Designing a minibinder against sirohydrochlorin cobaltochelatase

The target was sirohydrochlorin cobaltochelatase from Brachymonas denitrificans.

Target sequence: MTEMDGALLVAHGSRDPAWSQPFEAVAQLLKAGRPGLAVELGFVEIQEPKCLAAGDALARQGCRHVLVIPMFLGAGHHVRVDMAKLLEQLSANWRGVEWRLAPAIGEMPAFHQAVAGVLNEALRTRLDV

Starting binder sequence: SVEEDLRELRRLAAKYLSSGNPKLQNAVFAGLLYLALVEKDPSFANEKIAKHFQRKIREAAKQ

Predicted starting complex, target first:
Amino acid sequence: MTEMDGALLVAHGSRDPAWSQPFEAVAQLLKAGRPGLAVELGFVEIQEPKCLAAGDALARQGCRHVLVIPMFLGAGHHVRVDMAKLLEQLSANWRGVEWRLAPAIGEMPAFHQAVAGVLNEALRTRLDV
Amino acid sequence: SVEEDLRELRRLAAKYLSSGNPKLQNAVFAGLLYLALVEKDPSFANEKIAKHFQRKIREAAKQ
């Protein structure tokens, strides 16, 4: 069974520093939970590093099996096309690295359960418009 | 209080969860991720960060 030795988290960027904090927290939690795992966070736009540069960093660290994790609510057509292009580019640049695409985080059952918990709390507080 | 700010963020995320607007979807997703982190580890609770995501959702919803 081939074990992943790298994780590339892919997120939208922002000019606001607070925007990236939850994504950075997830990256740190992954590193803490898996000391042998290399983790990089790359941004689609605006913020550095961009996705390709972050993937290059994983390859330069010696990763052979990288899971690419889209940090999005869902994977509509445009997301799927963009991720396919990213994987093509990374594969072309690093022939010795296997890049595997995970489902978008928002499509995972564990995230759905977390969202239900968050929404249950909101239902206890009456919504004002 | 940070509890009030988190409650308001939950309300906004729930209100706009089904939006088709890409910027609003992105803001709601990031807010939900932050809330999930806080639920698992309350030490992530931060008034400035909660207010930041409230603003992001409100700004995106005005488009």
């Amino acid at each position: 069974m081939t074990e992943m030795d790298g994780a590339l988290l892919v997120a939208h960027g922002s000019r606001d520093p607070a925007w990236s904090q939850p994504f950075e927290a997830v990256a740190q939690l992954l590193k803490a939970g898996r000391p042998g795992l290399a983790v990089e966070l790359g941004f689609v736009e605006i913020q550095e590093p961009k996705c390709l540069a972050a993937g290059d960093a994983l390859a330069r660290q010696g990763c052979r099996h990288v899971l690419v994790i889209p940090m999005f609510l869902g994977a509509g057509h445009h997301v799927r096309v963009d991720m396919a292009k990213l994987l093509e580019q990374l594969s072309a640049n690093w022939r010795g690295v296997e890049w595997r695409l995970a489902p978008a985080i928002g499509e995972m059952p564990a995230f759905h359960q977390a969202v239900a918990g968050v929404l249950n709390e909101a239902l206890r507080t009456r919504l004002d418009v | 209080s940070v509890e009030e700010d988190l409650r308001e963020l939950r309300r906004l995320a729930a209100k706009y969860l089904s939006s088709g607007n890409p910027k609003l979807q992105n803001a709601v997703f990031a807010g939900l991720l932050y809330l999930a982190l806080v639920e698992k580890d309350p030490s992530f609770a931060n008034e400035k960060i909660a207010k930041h995501f409230q603003r992001k959702i409100r700004e995106a919803a005005k488009q």

All structures and effects on binding described here came from computed models of the complex, and none was measured.

The first design carried Glu39Arg, a change predicted to hurt binding badly. Glu39, in the binder's second helix, had only grazed the target's Ala114, Gly117 and Val118. With arginine there, the binder could not be placed reliably, a result those faint contacts did not explain. The starting design was retained.

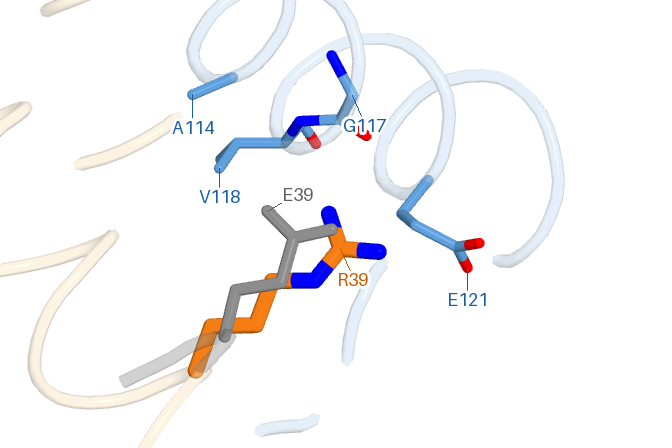
Glu39Arg, with the old side chain in gray, the new one in orange, and target residues Ala114, Gly117, Val118 and Glu121 in blue. Here and below, any dashes link polar atoms that lie close in one sampled model; the text follows the consensus of the predictions, so the two can differ.

By the model's reckoning, the Phe44Tyr variant was a far stronger binder than the starting design. This binder loop residue rested against the target's Ala25 both before and after. Tyrosine preserved the aromatic ring and added a hydroxyl, but no new contact accounted for the gain. The edit was carried forward.

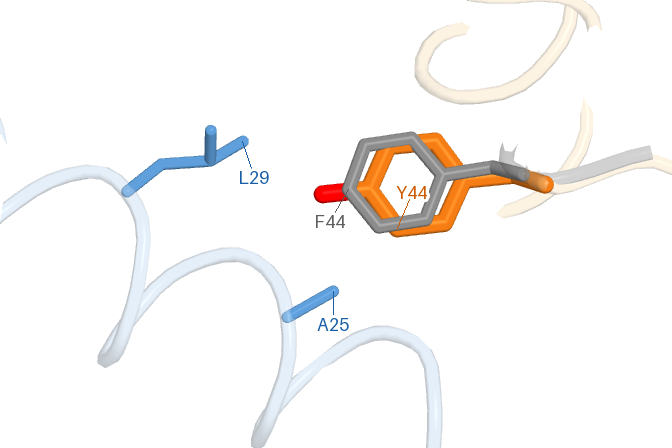
Phe44Tyr with target residues Ala25 and Leu29.

The Asn26Tyr variant was predicted to bind much worse than the best design so far. Asn26, in the binder's second helix, had touched and hydrogen-bonded to the target's His12. Tyrosine left the binding arrangement uncertain, perhaps because its large ring could not fit where the compact amide had bonded. Asparagine stayed.

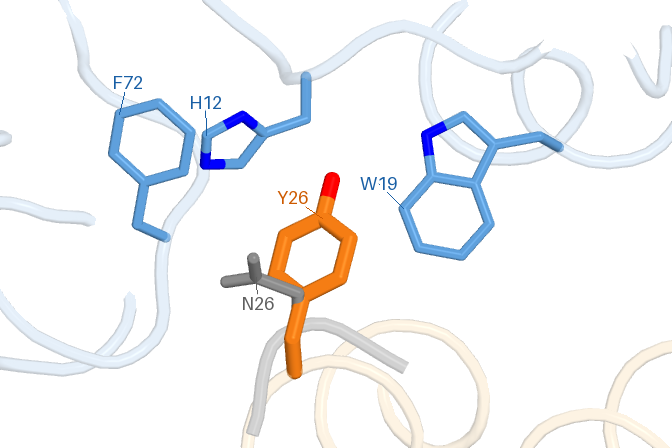
Asn26Tyr with target residues His12, Trp19 and Phe72.

Per the model, Glu39Arg, now made alongside Tyr44, probably enhanced recognition of the target. In this background the binder's Glu39 had sat against the target's Glu121, bringing like charges together. Arginine formed a salt bridge there instead and leaned on the target's Gly117 and Val118, while the binder's Arg10 also gained a bridge to Glu121. Relief of repulsion plausibly helped, and the edit was kept. The same substitution had thus fared very differently in two backgrounds.

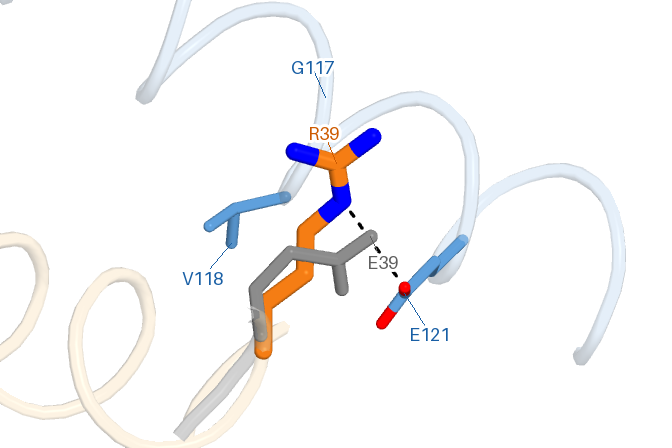
Glu39Arg with target residues Gly117, Val118 and Glu121.

The Arg10Tyr change sharply weakened predicted binding. From the binder's first helix, Arg10 had contacted the target's Val118 and paired with its Glu121. Tyrosine touched Val118 and Ala122 but had no charge to offer, and the binder's Arg39 lost its bridge too. The loss of charge pairing may have contributed, and Arg10 was retained.

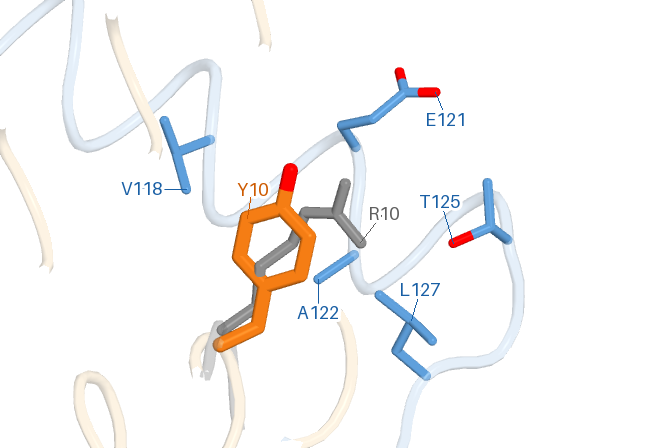
Arg10Tyr with target residues Val118, Glu121, Ala122, Thr125 and Leu127.

The model judged the Leu33Asn variant a far weaker binder than the best design so far. Leu33, midway along the binder's second helix, had nestled against the target's Pro22, Phe23 and Val26. With asparagine, no dependable complex emerged, probably because burying a polar amide against nonpolar side chains is costly. The edit was dropped.

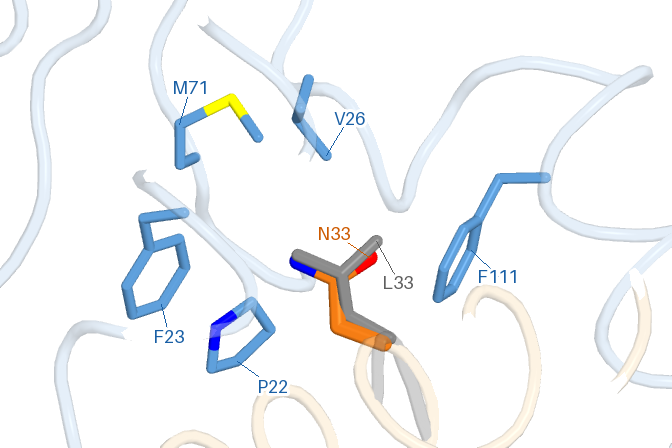
Leu33Asn laid onto the earlier design's pose, with target residues Pro22, Phe23, Val26, Met71 and Phe111.

The Arg39His variant was expected to bind the target about as well as the best design so far. Histidine touched the target's Val118 and Glu121, but the salt bridges from binder positions 39 and 10 both disappeared. This suggested that removing glutamate had mattered more than making bridges, and that lost bridges alone did not explain Arg10Tyr. Arg39 remained.

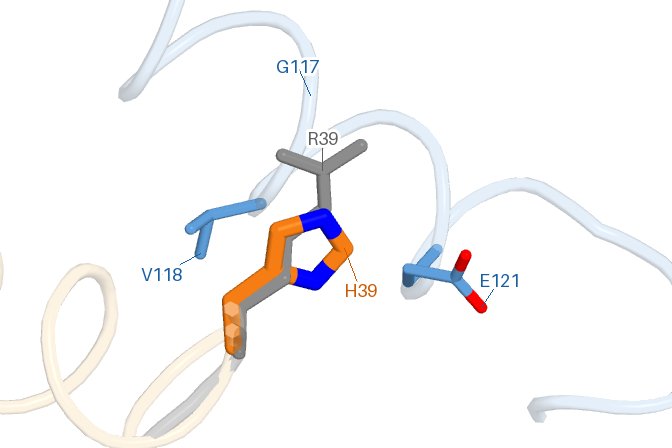
Arg39His with target residues Gly117, Val118 and Glu121.

Per the model, His52Glu probably impaired recognition severely. His52, in the binder's third helix, had lain against the target's Asp16, Ala18 and Trp19 and hydrogen-bonded to the Trp19 backbone. The variant had no trustworthy placement. Glutamate likely forfeited that bond while bringing a negative charge close to Asp16, and it was not kept.

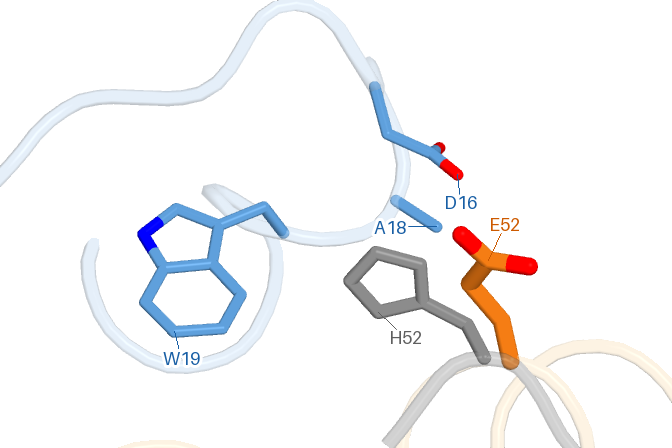
His52Glu with target residues Asp16, Ala18 and Trp19.

The Ile49Ser change hurt modelled binding. Ile49, also in the binder's third helix, had rested on the target's Gln21, and serine made a hydrogen bond to that residue instead. Because water competes for polar groups, the new bond may have been worth less than the packing it replaced. Isoleucine stayed.

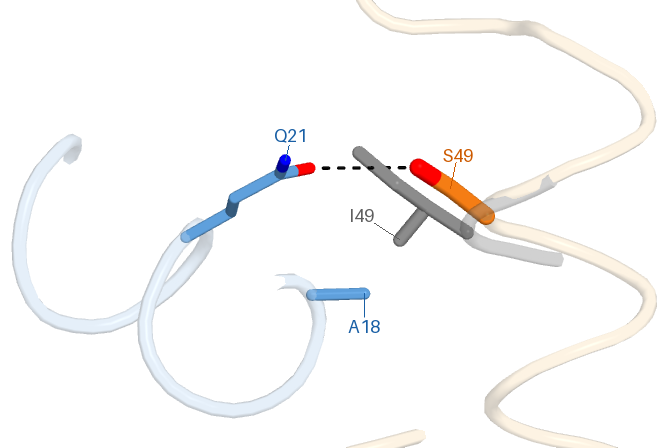
Ile49Ser with target residues Ala18 and Gln21.

By the model's reckoning, the Leu32Phe variant was a much weaker binder than the best design so far. Leu32, in the binder's second helix, had contacted the target's Val115. Phenylalanine reached Val118 and Leu119 as well, but the binder's Ala30 lost touch with the target's Phe23. The larger ring may have gained local contacts by unseating the helix. It was discarded.

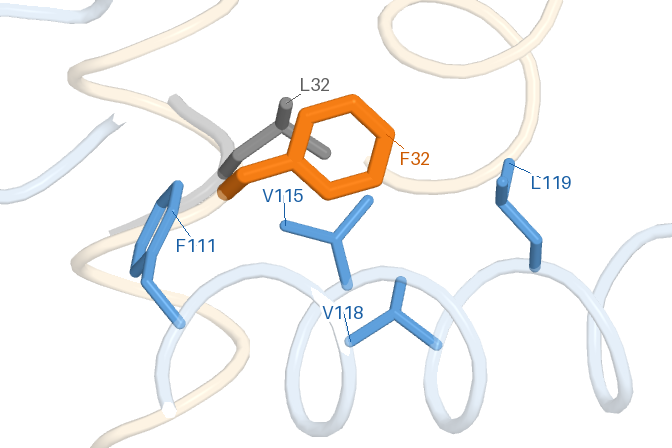
Leu32Phe with target residues Phe111, Val115, Val118 and Leu119.

The Ala36Pro variant was computed to bind far worse. The binder's Ala36 had only brushed the target's Ala114 and Val118, yet proline left the complex poorly defined. Proline lacks the backbone amide hydrogen that a helix uses for bonding, so it probably distorted the second helix. The edit was rejected.

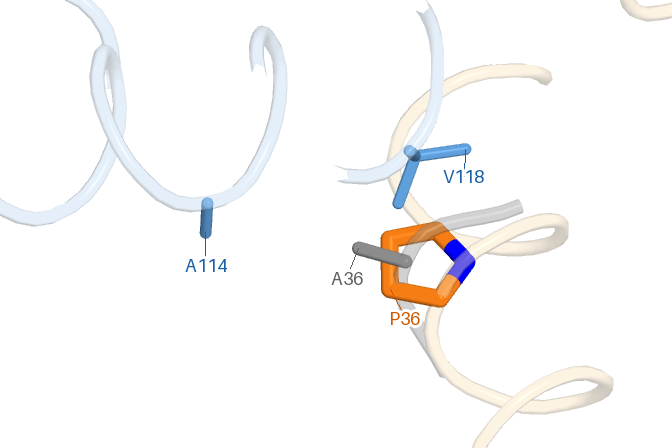
Ala36Pro with target residues Ala114 and Val118.

According to the model, Arg39Phe probably did great harm to recognition. Arginine had lain along the target's Gly117 and Val118 and paired with Glu121, whereas phenylalanine gave no reliable arrangement. Since histidine had been tolerated without a salt bridge, the likelier problem was a bulky, wholly nonpolar ring beside the target's carboxylate. Arginine was kept.

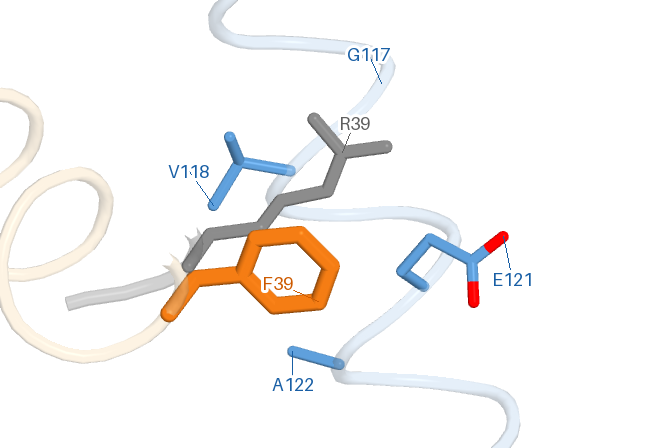
Arg39Phe with target residues Gly117, Val118, Glu121 and Ala122.

The Tyr34Met change was predicted to hurt binding. Both side chains met the target's Pro22 from the binder's second helix, and the binder's Ile49 and Lys56 even gained contacts with the target's Ala18 and Asp16, respectively. The contacts did not explain the decline, although aromatic rings often stack well against proline. Tyrosine remained.

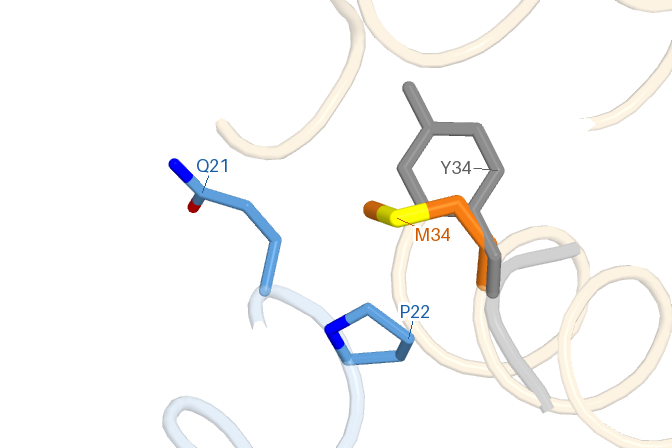
Tyr34Met with target residues Gln21 and Pro22.

The model rated the Phe29Glu variant a far weaker binder than the best design so far. Phe29, in the binder's second helix, had occupied a hydrophobic pocket formed by the target's Phe23, Met71, Phe72, Leu73, Ile105 and Phe111. With glutamate the binder found no convincing position, presumably because it lost that packing and would have had to bury a charge. The edit was dropped.

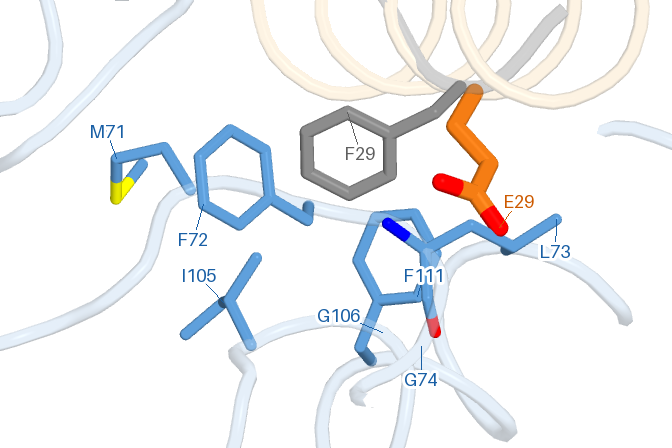
Phe29Glu laid onto the earlier design's pose, with target residues including Met71, Phe72, Leu73, Ile105 and Phe111.

The Ala36Ile variant was predicted to bind the target better. Where alanine had scarcely reached the target's Ala114 and Val118, isoleucine pressed against both and extended to Phe111. The binder's Lys56 also gained packing against the target's Asp16. The larger nonpolar side chain apparently filled spare room without the backbone penalty of proline. This edit joined Tyr44 and Arg39 in the best design so far.

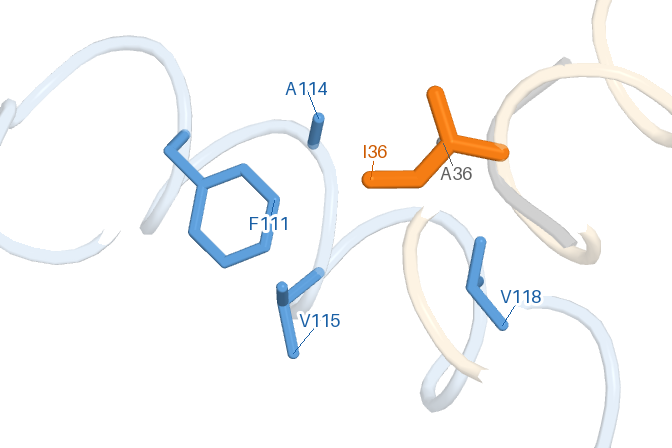
Ala36Ile with target residues Phe111, Ala114, Val115 and Val118.

Per the model, Leu17Met probably left recognition intact. Leu17, in a binder loop, had made only glancing contact with the target's Leu73. Methionine settled against the target's Leu119, while the binder's Lys56 lost its packing against the target's Asp16. These small shifts may have offset each other, and the edit was not adopted.

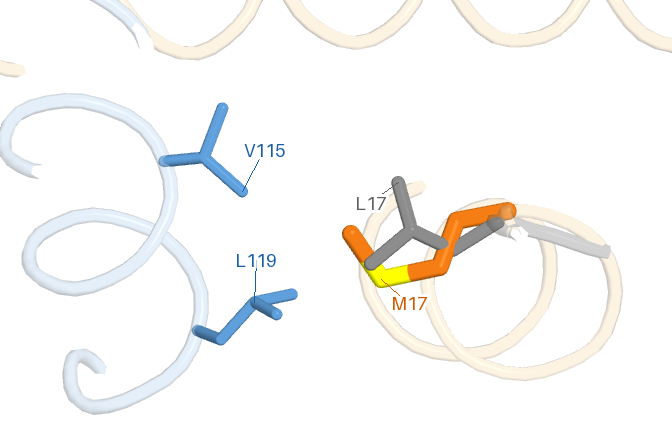
Leu17Met with target residues Val115 and Leu119.

The Ala14Gly change was neutral for predicted binding. Ala14, in the binder's first helix, had rested against the target's Leu119, which glycine hardly reached. The methyl group therefore seemed to contribute little, but removing it brought no advantage, and alanine stayed.

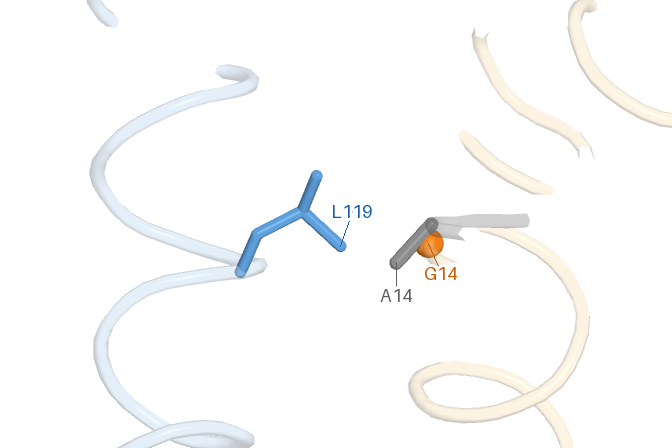
Ala14Gly with target residue Leu119.

By the model's reckoning, the Leu37Glu variant was a much weaker binder than the best design so far. Leu37, in the binder's second helix, had covered the target's Pro22 and Ala25. Glutamate left the binder's placement in doubt, probably because this nonpolar patch offered no partner for a charge. Leucine was retained.

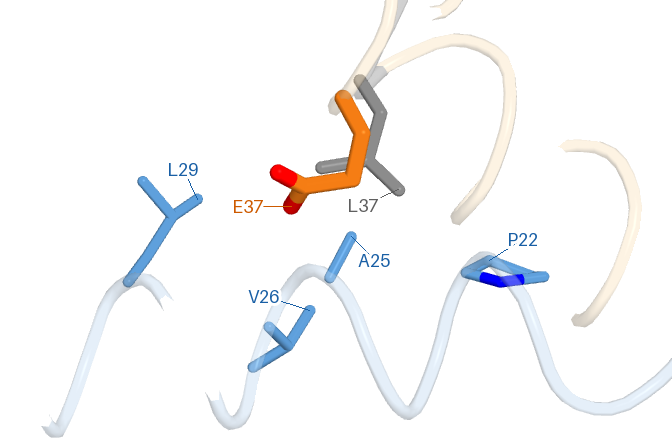
Leu37Glu with target residues Pro22, Ala25, Val26 and Leu29.

The Arg39Ser variant was computed to bind about as well as the best design so far. With Ile36 present, the binder's Arg39 still touched the target's Gly117 and Val118 but no longer bridged to Glu121. Serine merely skimmed Val118, again suggesting that this position did not need a positive charge. The edit was not carried forward.

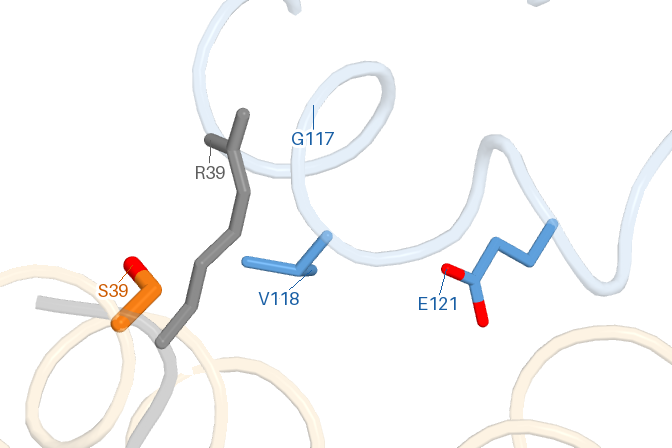
Arg39Ser with target residues Gly117, Val118 and Glu121.

The best design overall combined Phe44Tyr, Glu39Arg and Ala36Ile. It was predicted to bind far better than the starting design, and its interface was modelled with confidence.

Final binder sequence: SVEEDLRELRRLAAKYLSSGNPKLQNAVFAGLLYLILVRKDPSYANEKIAKHFQRKIREAAKQ

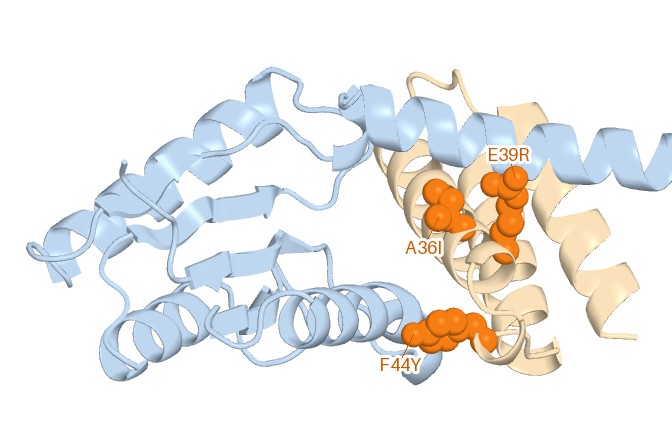
The final complex, with the target in pale blue, the binder in pale orange, and the changed side chains Ile36, Arg39 and Tyr44 as orange spheres.

The predictions favored a binder whose second helix presented a well-fitted hydrophobic face. That meant aromatic Phe29 in the target's pocket around Phe23 and Phe111, aliphatic Leu33 and Leu37 and aromatic Tyr34 around the target's Pro22, and Leu32 and Ile36 against the target helix bearing Val115 and Val118. Size had to suit the site, since isoleucine improved on alanine at binder position 36, whereas phenylalanine fared much worse than leucine at 32.

Around that face, the predictions favored the binder's Asn26 and His52, which hydrogen-bonded to the target's His12 and Trp19 backbone, respectively. They also preferred arginine at binder position 10, nonpolar isoleucine at 49 and, for unclear reasons, tyrosine at 44. Once Tyr44 was present, binder position 39 accepted arginine, histidine or serine near the target's Glu121, while glutamate and phenylalanine were disfavored. Binder positions 14 and 17 tolerated the modest edits tried. The main things to avoid, by these predictions, were polar or charged groups in the hydrophobic face, acidic side chains beside the target's Asp16 or Glu121, a bulky ring in place of Asn26, and proline within the central helix.